# Nanobody variants against an anti-sigma factor antagonist from Quadrisphaera

The target is an anti-sigma factor antagonist from Quadrisphaera; the sequence shown may be one domain of it. The binder is a nanobody. Residues are numbered sequentially along each chain as shown, not by an antibody scheme.

Target sequence: MRRPLDVDLHRNDENDEVEVLHLIGDLDLQSAPELRGWSSELLAEPADGGERATVVVVDLTDVPFVDSTGVGALLSVRREVRARGGELVLAGPSPELRHLLGSLGLPAVLRVYDTRDDAVAHLRQPDVSS

Starting binder sequence: EVQLQASGGGLVQAGGSLRLSCAASGRTRYIGRTAWFRQAPGKEREFVTAINWRDGETSYTDSVKGRFTISRDNAKNTVYLEMNSLKPEDTAVYYCATHLSLNNRYYSEEERYRYWGQGTQVTVSS

The predicted pose of the binder on its target:
């Protein structure tokens, strides 16, 4: 049975330059349009003049199913984040999604971490490997 | 971070009315669906009502439908719960909770709500 998609967006408690986009449910043909439609609202300028986070971590821990249509939606969100000067990374994908990303050649453009905490930890460190 | 302040509870006789408020402060961009839950002594916390403050769509548990009305004031980042025709069974600690969601799915599932206020006690005497 398909699980409808829901989202939660919040600022990371330990790194204020990071927003976490927590997805819950299936990301597939039926929900991909919902994610695409939400991206402009979720990534809009804060209403009270606050600062926008420079990195968005998509937390996939609660997304048990993602198909190629769902991956396409993630890439669309990434394009939108990058157009605004930010960066999008993935955290917590299922083993099946990791395999799908690999078969599509996408690790070259989508950084993937085992957990949200790993992604945040990496983003806090100065990049010494430039 | 988002901070929620629930207020307006008190002691009231059966048939009476109360109005609860849930005021949000902090990073209010992370507010979208706000709900009230309640917990009576010895019982599990249960869903009461929710509102999506973007489109105003509301949901109510059956036992309060017709007696309770949830509303919002977007300018004040505050949600209200008007409770009428109160019954002793409505006695509970009432909690407001919120998270950013753009839809009305999963509104009754307390684990979806990221930010929670401290509760306010409602006591309805017979």
């Amino acid at each position: 049975m398909r699980r409808p998609l829901d989202v939660d967006l919040h600022r990371n408690d330990e790194n204020d330059e990071v927003e976490v986009l927590h997805l819950i449910g299936d990301l597939d043909l039926q929900s991909a349009p919902e994610l695409r439609g939400w991206s402009s609202e979720l990534l809009a300028e804060p209403a009270d003049g606050g600062e926008r986070a420079t990195v968005v971590v998509v937390d996939l821990t609660d997304v048990p199913f993602v198909d190629s249509t769902g991956v396409g939606a993630l890439l669309s969100v990434r394009r939108e984040v990058r157009a605004r000067g930010g960066e999008l990374v993935l955290a917590g994908p299922s083993p099946e999604l990791r395999h799908l990303l690999g078969s599509l050649g996408l690790p070259a453009v989508l950084r993937v971490y085992d957990t949200r905490d790993d992604a945040v930890a990496h983003l806090r460190q100065p990049d010494v490997s430039s | 971070e988002v901070q929620l302040q629930a207020s307006g509870g008190g002691l009231v006789q059966a048939g009476g009315s109360l109005r609860l408020s849930c005021a949000a402060s902090g990073r209010t961009r992370y507010i979208g669906r706000t709900a009230w839950f309640r917990q009576a002594p010895g019982k599990e916390r249960e869903f009461v009502t929710a509102i999506n403050w973007r489109d105003g769509e509301t949901s109510y548990t059956d036992s309060v439908k017709g007696r309770f009305t949830i509303s919002r004031d977007n300018a004040k980042n505050t949600v209200y719960l008007e409770m009428n025709s109160l019954k002793p069974e409505d006695t509970a600690v009432y909690y407001c909770a919120t998270h950013l969601s753009l839809n009305n799915r999963y509104y009754s599932e307390e684990e979806r709500y990221r930010y929670w206020g401290q509760g306010t006690q409602v006591t309805v005497s017979s």

All structures and binding changes reported here are a computational model's predictions; none has been measured.

## Y30->Q / R105->G / R114->H

Change: Y30->Q / R105->G / R114->H. Predicted effect on the binder's hold on the target: much looser. The parent, here the starting design, is kept.

In the parent, binder Y30 (CDR1) lies against target L9, H10, R11 and E19 and hydrogen-bonds to R11 and E19. Binder R105 (CDR3) contacts P4, hydrogen-bonds to the backbone of L5 and forms a salt bridge with E34. Binder R114 (CDR3) pairs with D8 and contacts H10. The model finds no reliable placement for the variant, so its new contacts cannot be read. A likely contributor is the loss of side-chain reach at 105, since glycine has no side chain to replace arginine's.

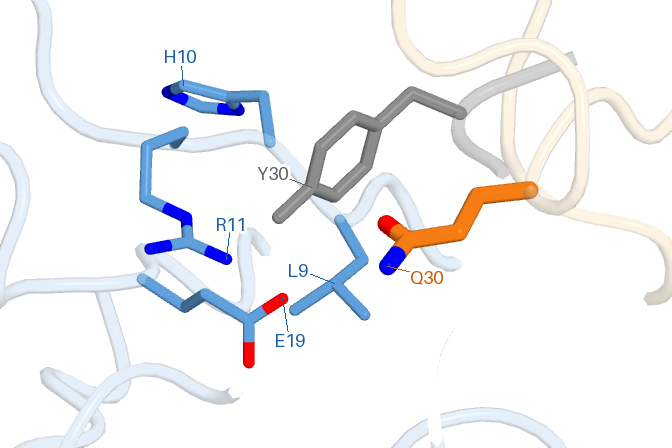
Close-up of Y30->Q, laid onto the parent's pose, with target L9, H10, R11 and E19; the old side chain is gray, the new one orange and the target's residues blue. Here and below, any dashes link polar atoms that lie close in one sampled model; some don't hold up in repeat predictions, and the text doesn't count them.

## R29->K / N103->I / Y115->R

The R29->K / N103->I / Y115->R variant looks, by prediction, like a far worse binder than the parent, which stays unchanged.

Binder R29 (CDR1) forms a salt bridge with target E19, hydrogen-bonds to the backbone of L42 and A44, and contacts P46. Binder N103 (CDR3) hydrogen-bonds to D6 and rests on W38, while Y115 is only marginally near H10. Again the variant's position is too uncertain to show replacement contacts. One plausible factor is polarity: the isoleucine side chain cannot renew the hydrogen bond that N103 makes to D6.

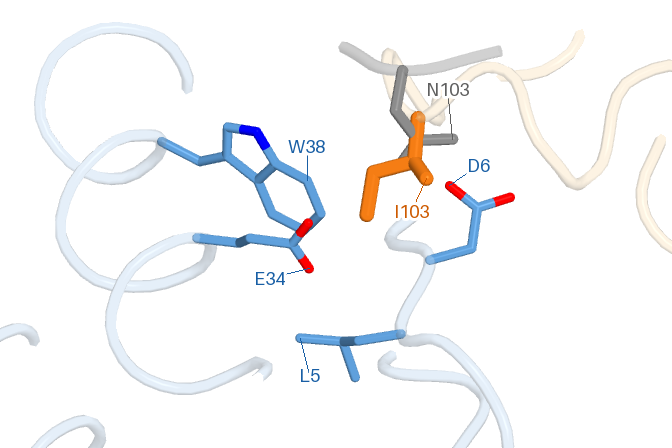
Close-up of N103->I, laid onto the parent's pose, with target L5, D6, E34 and W38.

## R27->K / Y30->E / Y106->F

Entry note: the R27->K / Y30->E / Y106->F variant of this binder is predicted to bind the target far less tightly than the parent. None of the three mutations is carried forward.

Binder R27 (CDR1) sits against target R11, a like charge, but also forms a salt bridge with D16. Y30 makes the contacts described above, and Y106 (CDR3) contacts P4 and D6 and hydrogen-bonds to the backbone of P4. The model cannot settle how the variant sits. Lysine keeps the charge at 27, so the more drastic change is at 30, where glutamate probably cannot replace the broad contact of an aromatic ring.

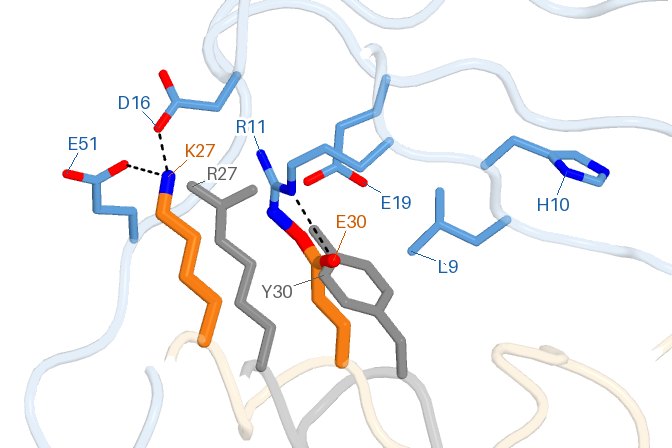
Close-up of Y30->E and R27->K with target L9, H10, R11, D16, E19 and E51.

## H99->F / N103->S / Y106->I

Change: H99->F / N103->S / Y106->I. Predicted effect on the binder's hold on the target: neither tighter nor looser. The parent is retained.

Binder H99 (CDR3) is at the edge of contact with target D6, V7 and D8; F99 lies against D8 and H10. S103 still hydrogen-bonds to D6 and touches both D6 and W38, whereas I106 loses Y106's contacts. The pose shifts as well: R27 exchanges its salt bridge with D16 for one with E19, R29 loses its bridge to E19, and Y30 gains contact with L42. The even result may reflect serine being polar enough to keep the bond to D6.

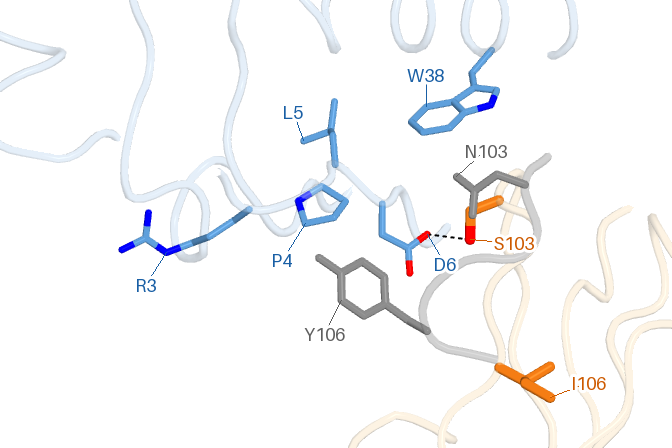
Close-up of N103->S and Y106->I with target R3, P4, L5, D6 and W38.

## Y30->K / R105->Y / Y115->R

The Y30->K / R105->Y / Y115->R variant looks, by prediction, like a far worse binder than the parent, so the starting design remains in place.

Y30's contacts with target L9, H10, R11 and E19 are at stake, as are R105's with P4, L5 and E34. Y115 has little contact to lose. No trustworthy pose emerges for the variant. Lysine could in principle pair with E19, but it lacks the tyrosine's ring, which may matter more here.

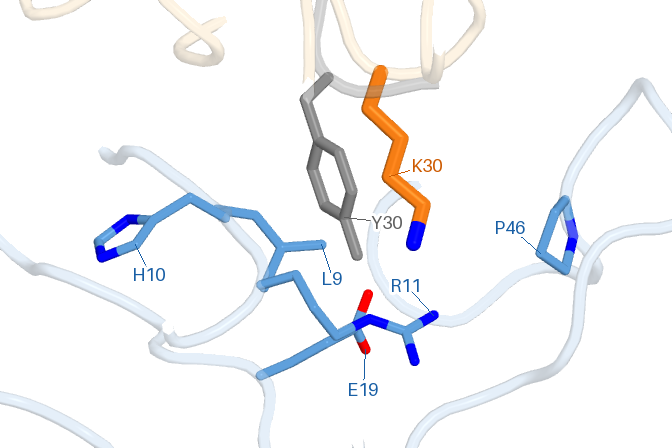
Close-up of Y30->K, laid onto the parent's pose, with target L9, H10, R11, E19 and P46.

## R29->I / Y30->N / L100->F

Entry note: the R29->I / Y30->N / L100->F variant of this binder is predicted to bind the target far less tightly than the parent. The mutations are dropped.

Two neighbouring CDR1 contacts change together: R29, which bridges to target E19, and Y30, which spans L9 to R11. In CDR3, L100 rests on L9 and L42. The model offers no firm position for the variant. A reasonable inference is that CDR1 is weakened by losing a charged side chain and an aromatic one at once; the effect of L100->F cannot be separated.

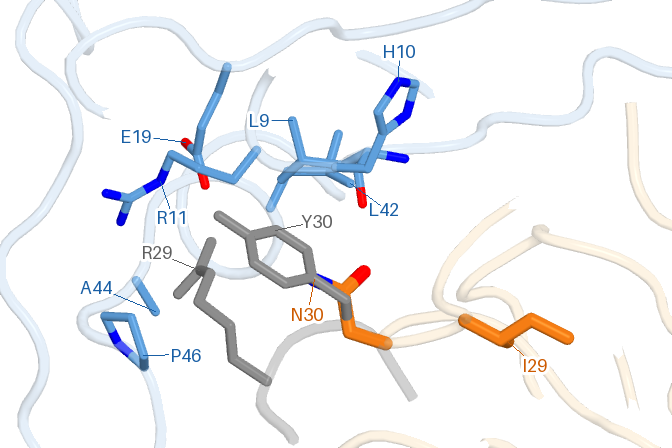
Close-up of Y30->N and R29->I with target L9, H10, R11, E19, L42, A44 and P46.

## R33->A / H99->F / Y107->H

Change: R33->A / H99->F / Y107->H. Predicted effect on the binder's hold on the target: tighter. All three mutations are carried forward, and this variant becomes the parent.

Binder R33 (CDR1) loses its salt bridge with target D6, as alanine has no charge. F99 now lies against D8, and H107 comes just within reach of D6, where Y107 had no lasting contact. The pose shifts: R27 pairs with E19 instead of D16, R29 loses its bridge to E19, and Y30 gains contact with L42 and a hydrogen bond to E45. The rearranged contacts may compensate for the lost R33 bridge, but they do not show which mutation is responsible.

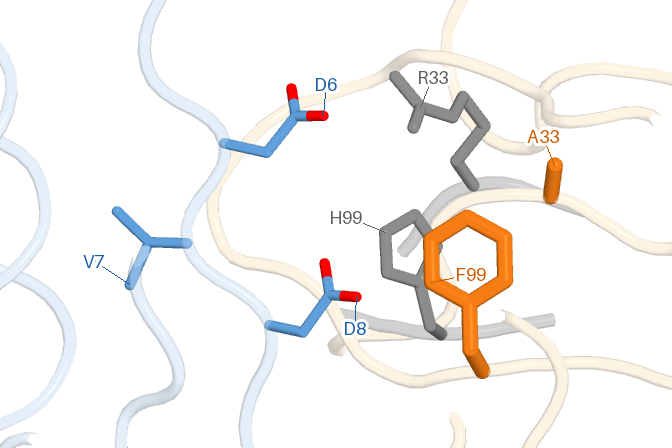
Close-up of H99->F and R33->A with target D6, V7 and D8.

## L100->I / S101->H / R105->K

The L100->I / S101->H / R105->K variant looks, by prediction, like a far worse binder than the parent, which is kept.

In the new parent, CDR3 runs along target residues D6 to L9. Binder L100 contacts L9 and shares a backbone-to-backbone hydrogen bond with it. S101 contacts D8, hydrogen-bonds to it and also bonds to the backbone of V7. R105 pairs with D6 and hydrogen-bonds to the backbone of L5. The variant has no dependable pose. Histidine is much bulkier than serine, which may disturb this close contact at 101.

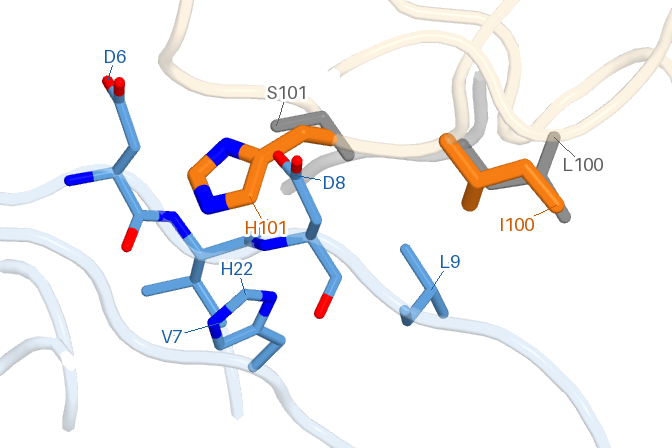
Close-up of S101->H and L100->I, laid onto the parent's pose, with target D6, V7, D8, L9 and H22.

## S101->I / L102->V / R105->L

Entry note: the S101->I / L102->V / R105->L variant of this binder is predicted to bind the target far less tightly than the parent. Nothing is carried forward.

S101 and R105 contribute the polar contacts just described. Between them, binder L102 contacts target V7, L9 and W38 and shares a backbone-to-backbone hydrogen bond with V7. Where the variant would sit remains unclear. A likely problem is that isoleucine and leucine put hydrophobic side chains where the parent meets acidic D8 and D6 with polar or charged ones.

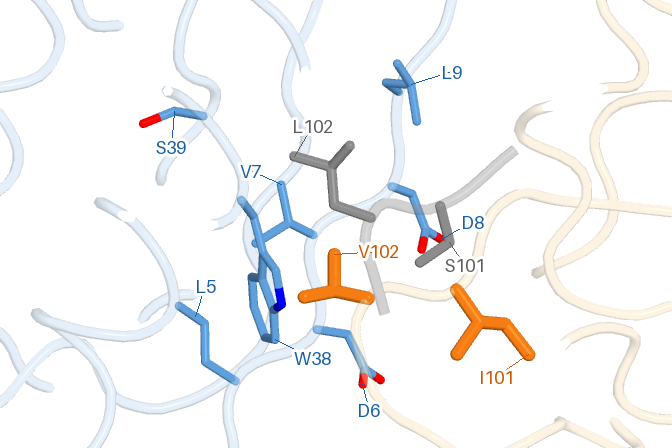
Close-up of L102->V and S101->I, laid onto the parent's pose, with target L5, D6, V7, D8, L9, W38 and S39.

## Y30->N / R105->Q / R112->N

Change: Y30->N / R105->Q / R112->N. Predicted effect on the binder's hold on the target: much looser. The parent does not change.

Here the model places the variant in a different pose. N30 contacts target W38 instead of L9, L42 and E45, and Q105 has no lasting contact. Binder R112 (CDR3), which formed salt bridges with D6 and D8, becomes an asparagine that touches R2 and R3 and hydrogen-bonds around M1 and R3. Removing two positive charges that faced acidic residues probably helps to unseat the original arrangement.

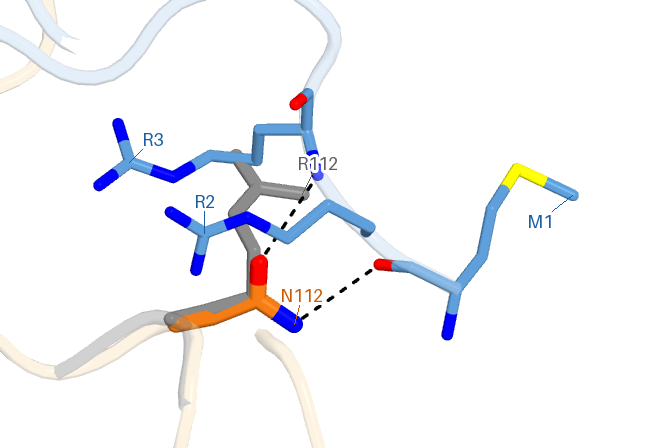
Close-up of R112->N, with the old binder laid onto the new pose, and target M1, R2 and R3.

## L100->D / N103->D / Y115->V

The L100->D / N103->D / Y115->V variant looks, by prediction, like a far worse binder than the parent, and is set aside.

L100 supplies a hydrophobic contact with target L9. N103 hydrogen-bonds to D6 and to the backbone of V7, and also touches W38. Y115 is peripheral. The model gives no secure placement for the variant. The two new aspartates would bring negative charge towards a stretch that already contains D6 and D8, so repulsion is a plausible cause.

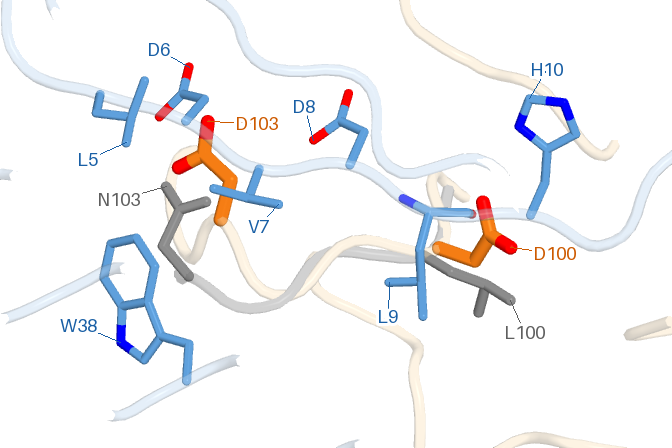
Close-up of N103->D and L100->D, laid onto the parent's pose, with target L5, D6, V7, D8, L9, H10 and W38.

## L100->Y / S101->D / R114->N

Entry note: the L100->Y / S101->D / R114->N variant of this binder is predicted to bind the target far less tightly than the parent, which again stands.

The mutations affect L100's contact with target L9, S101's bonds to D8 and the V7 backbone, and R114's contact with H10 and salt bridge with D13. The variant's contacts cannot be resolved. Aspartate at 101 would probably be repelled by D8, which the serine meets without a charge.

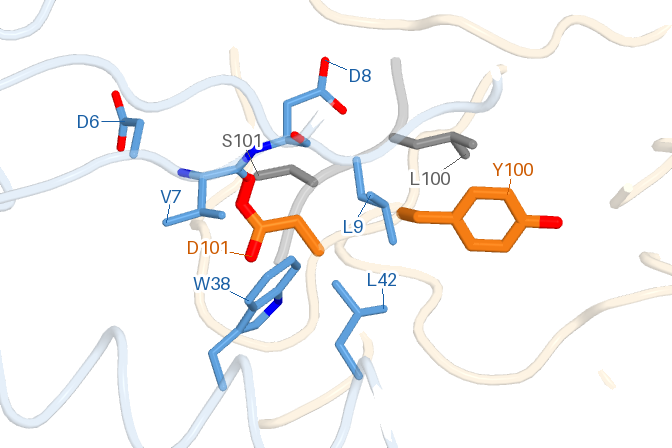
Close-up of S101->D and L100->Y with target D6, V7, D8, L9, W38 and L42.

## E57->D / N103->S / Y106->I

Change: E57->D / N103->S / Y106->I. Predicted effect on the binder's hold on the target: tighter. All three mutations are carried forward, giving a new parent.

S103 reproduces N103's contacts: hydrogen bonds to target D6 and the V7 backbone, and packing against D6 and W38. Binder positions 57 (CDR2) and 106 have no lasting contact before or after. Elsewhere, L102 gains contact with L42, and R105 with D6. Serine is probably accepted because it is small and polar, but the modest contact changes do not fully explain the gain or assign it to one mutation.

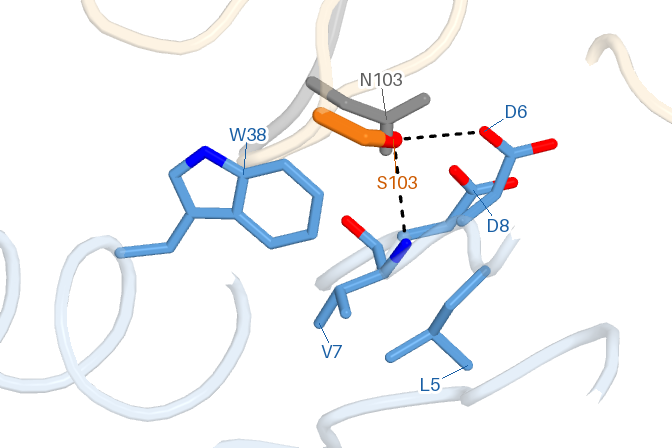
Close-up of N103->S with target L5, D6, V7, D8 and W38.

## L100->H / L102->W / S103->K

The L100->H / L102->W / S103->K variant looks, by prediction, like a far worse binder than the parent, so its mutations are not kept.

L100 contacts target L9; L102 contacts V7, L9, W38 and L42; S103 bonds to D6 and the V7 backbone. The model does not fix the variant in a credible position. Lysine's charge should suit D6, so charge alone does not account for the loss. Tryptophan, much larger than leucine, may be too bulky at 102.

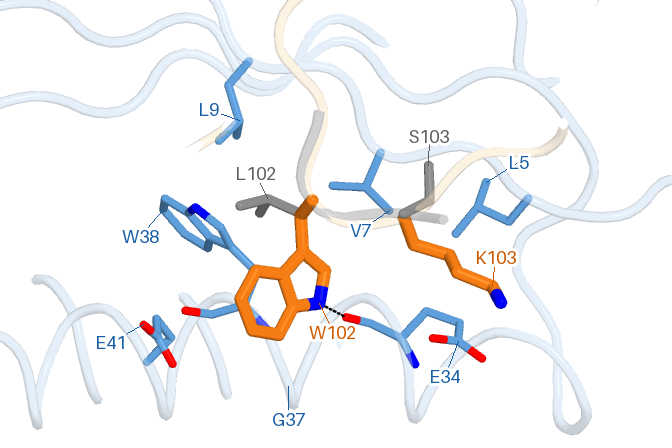
Close-up of L102->W and S103->K with target L5, V7, L9, E34, G37, W38 and E41.

## T34->V / D55->T / E109->D

Entry note: the T34->V / D55->T / E109->D variant of this binder is predicted to bind the target about as tightly as the parent. The parent is retained.

Binder positions 34 (CDR1), 55 (CDR2) and 109 (CDR3) have no lasting target contact before or after mutation, which probably explains the small effect. Binder E1 gains a salt bridge with target R11, without a clear predicted benefit.

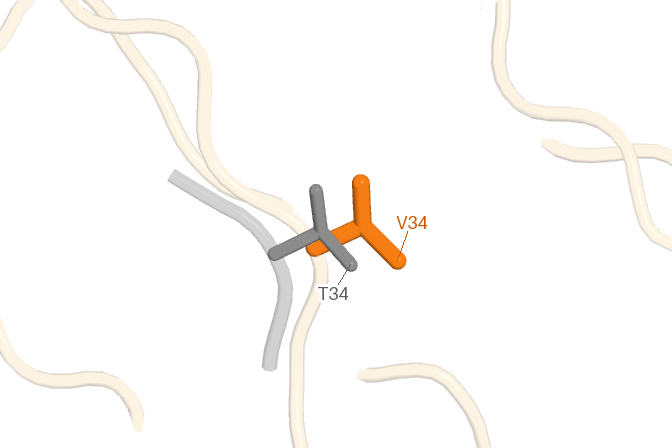
Close-up of T34->V; no target residue is close enough to be drawn.

## Final design

The best predicted binder is the E57->D / N103->S / Y106->I variant, which also carries R33->A / H99->F / Y107->H. It is predicted to bind far better than the starting design, though its interface is modelled with only moderate confidence.

Final binder sequence: EVQLQASGGGLVQAGGSLRLSCAASGRTRYIGATAWFRQAPGKEREFVTAINWRDGDTSYTDSVKGRFTISRDNAKNTVYLEMNSLKPEDTAVYYCATFLSLSNRIHSEEERYRYWGQGTQVTVSS

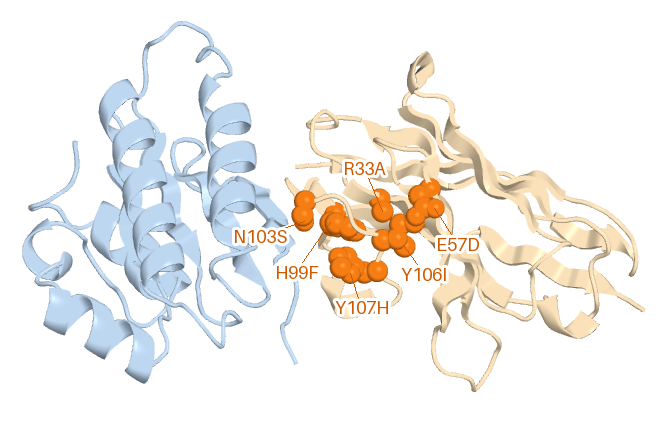
The whole final complex, with the target pale blue, the binder pale orange and the side chains that differ from the start shown as orange spheres.

## What this target wants from a binder

The predictions favor a CDR3 that follows target residues D6 to L9, combining positive or small polar side chains near D6 and D8 with leucines near V7, L9, W38 and L42. Leucine is the side chain to keep at binder positions 100 and 102: every replacement tried there falls in a far worse variant, including the similar isoleucine and valine. Position 101 favors serine over histidine, isoleucine or aspartate. Position 103 accepts asparagine or serine, while isoleucine, aspartate and lysine appear only in far worse variants.

Arginine is favored at 105, where even lysine accompanies a large predicted loss, and probably at 112, where only asparagine was tried. In CDR1, tyrosine is favored at 30; glutamine, glutamate, lysine and asparagine all accompany large losses. These mutations came in groups, so no single position is proven decisive.

Not every starting contact is needed. The salt bridge from R33 and the contacts of Y106 are both absent from the final design. Positions away from the target, such as 34, 55 and 109, offer little predicted leverage. The main things to avoid are added negative charge beside D6 and D8, bulk at 101, and loss of the aromatic ring at 30.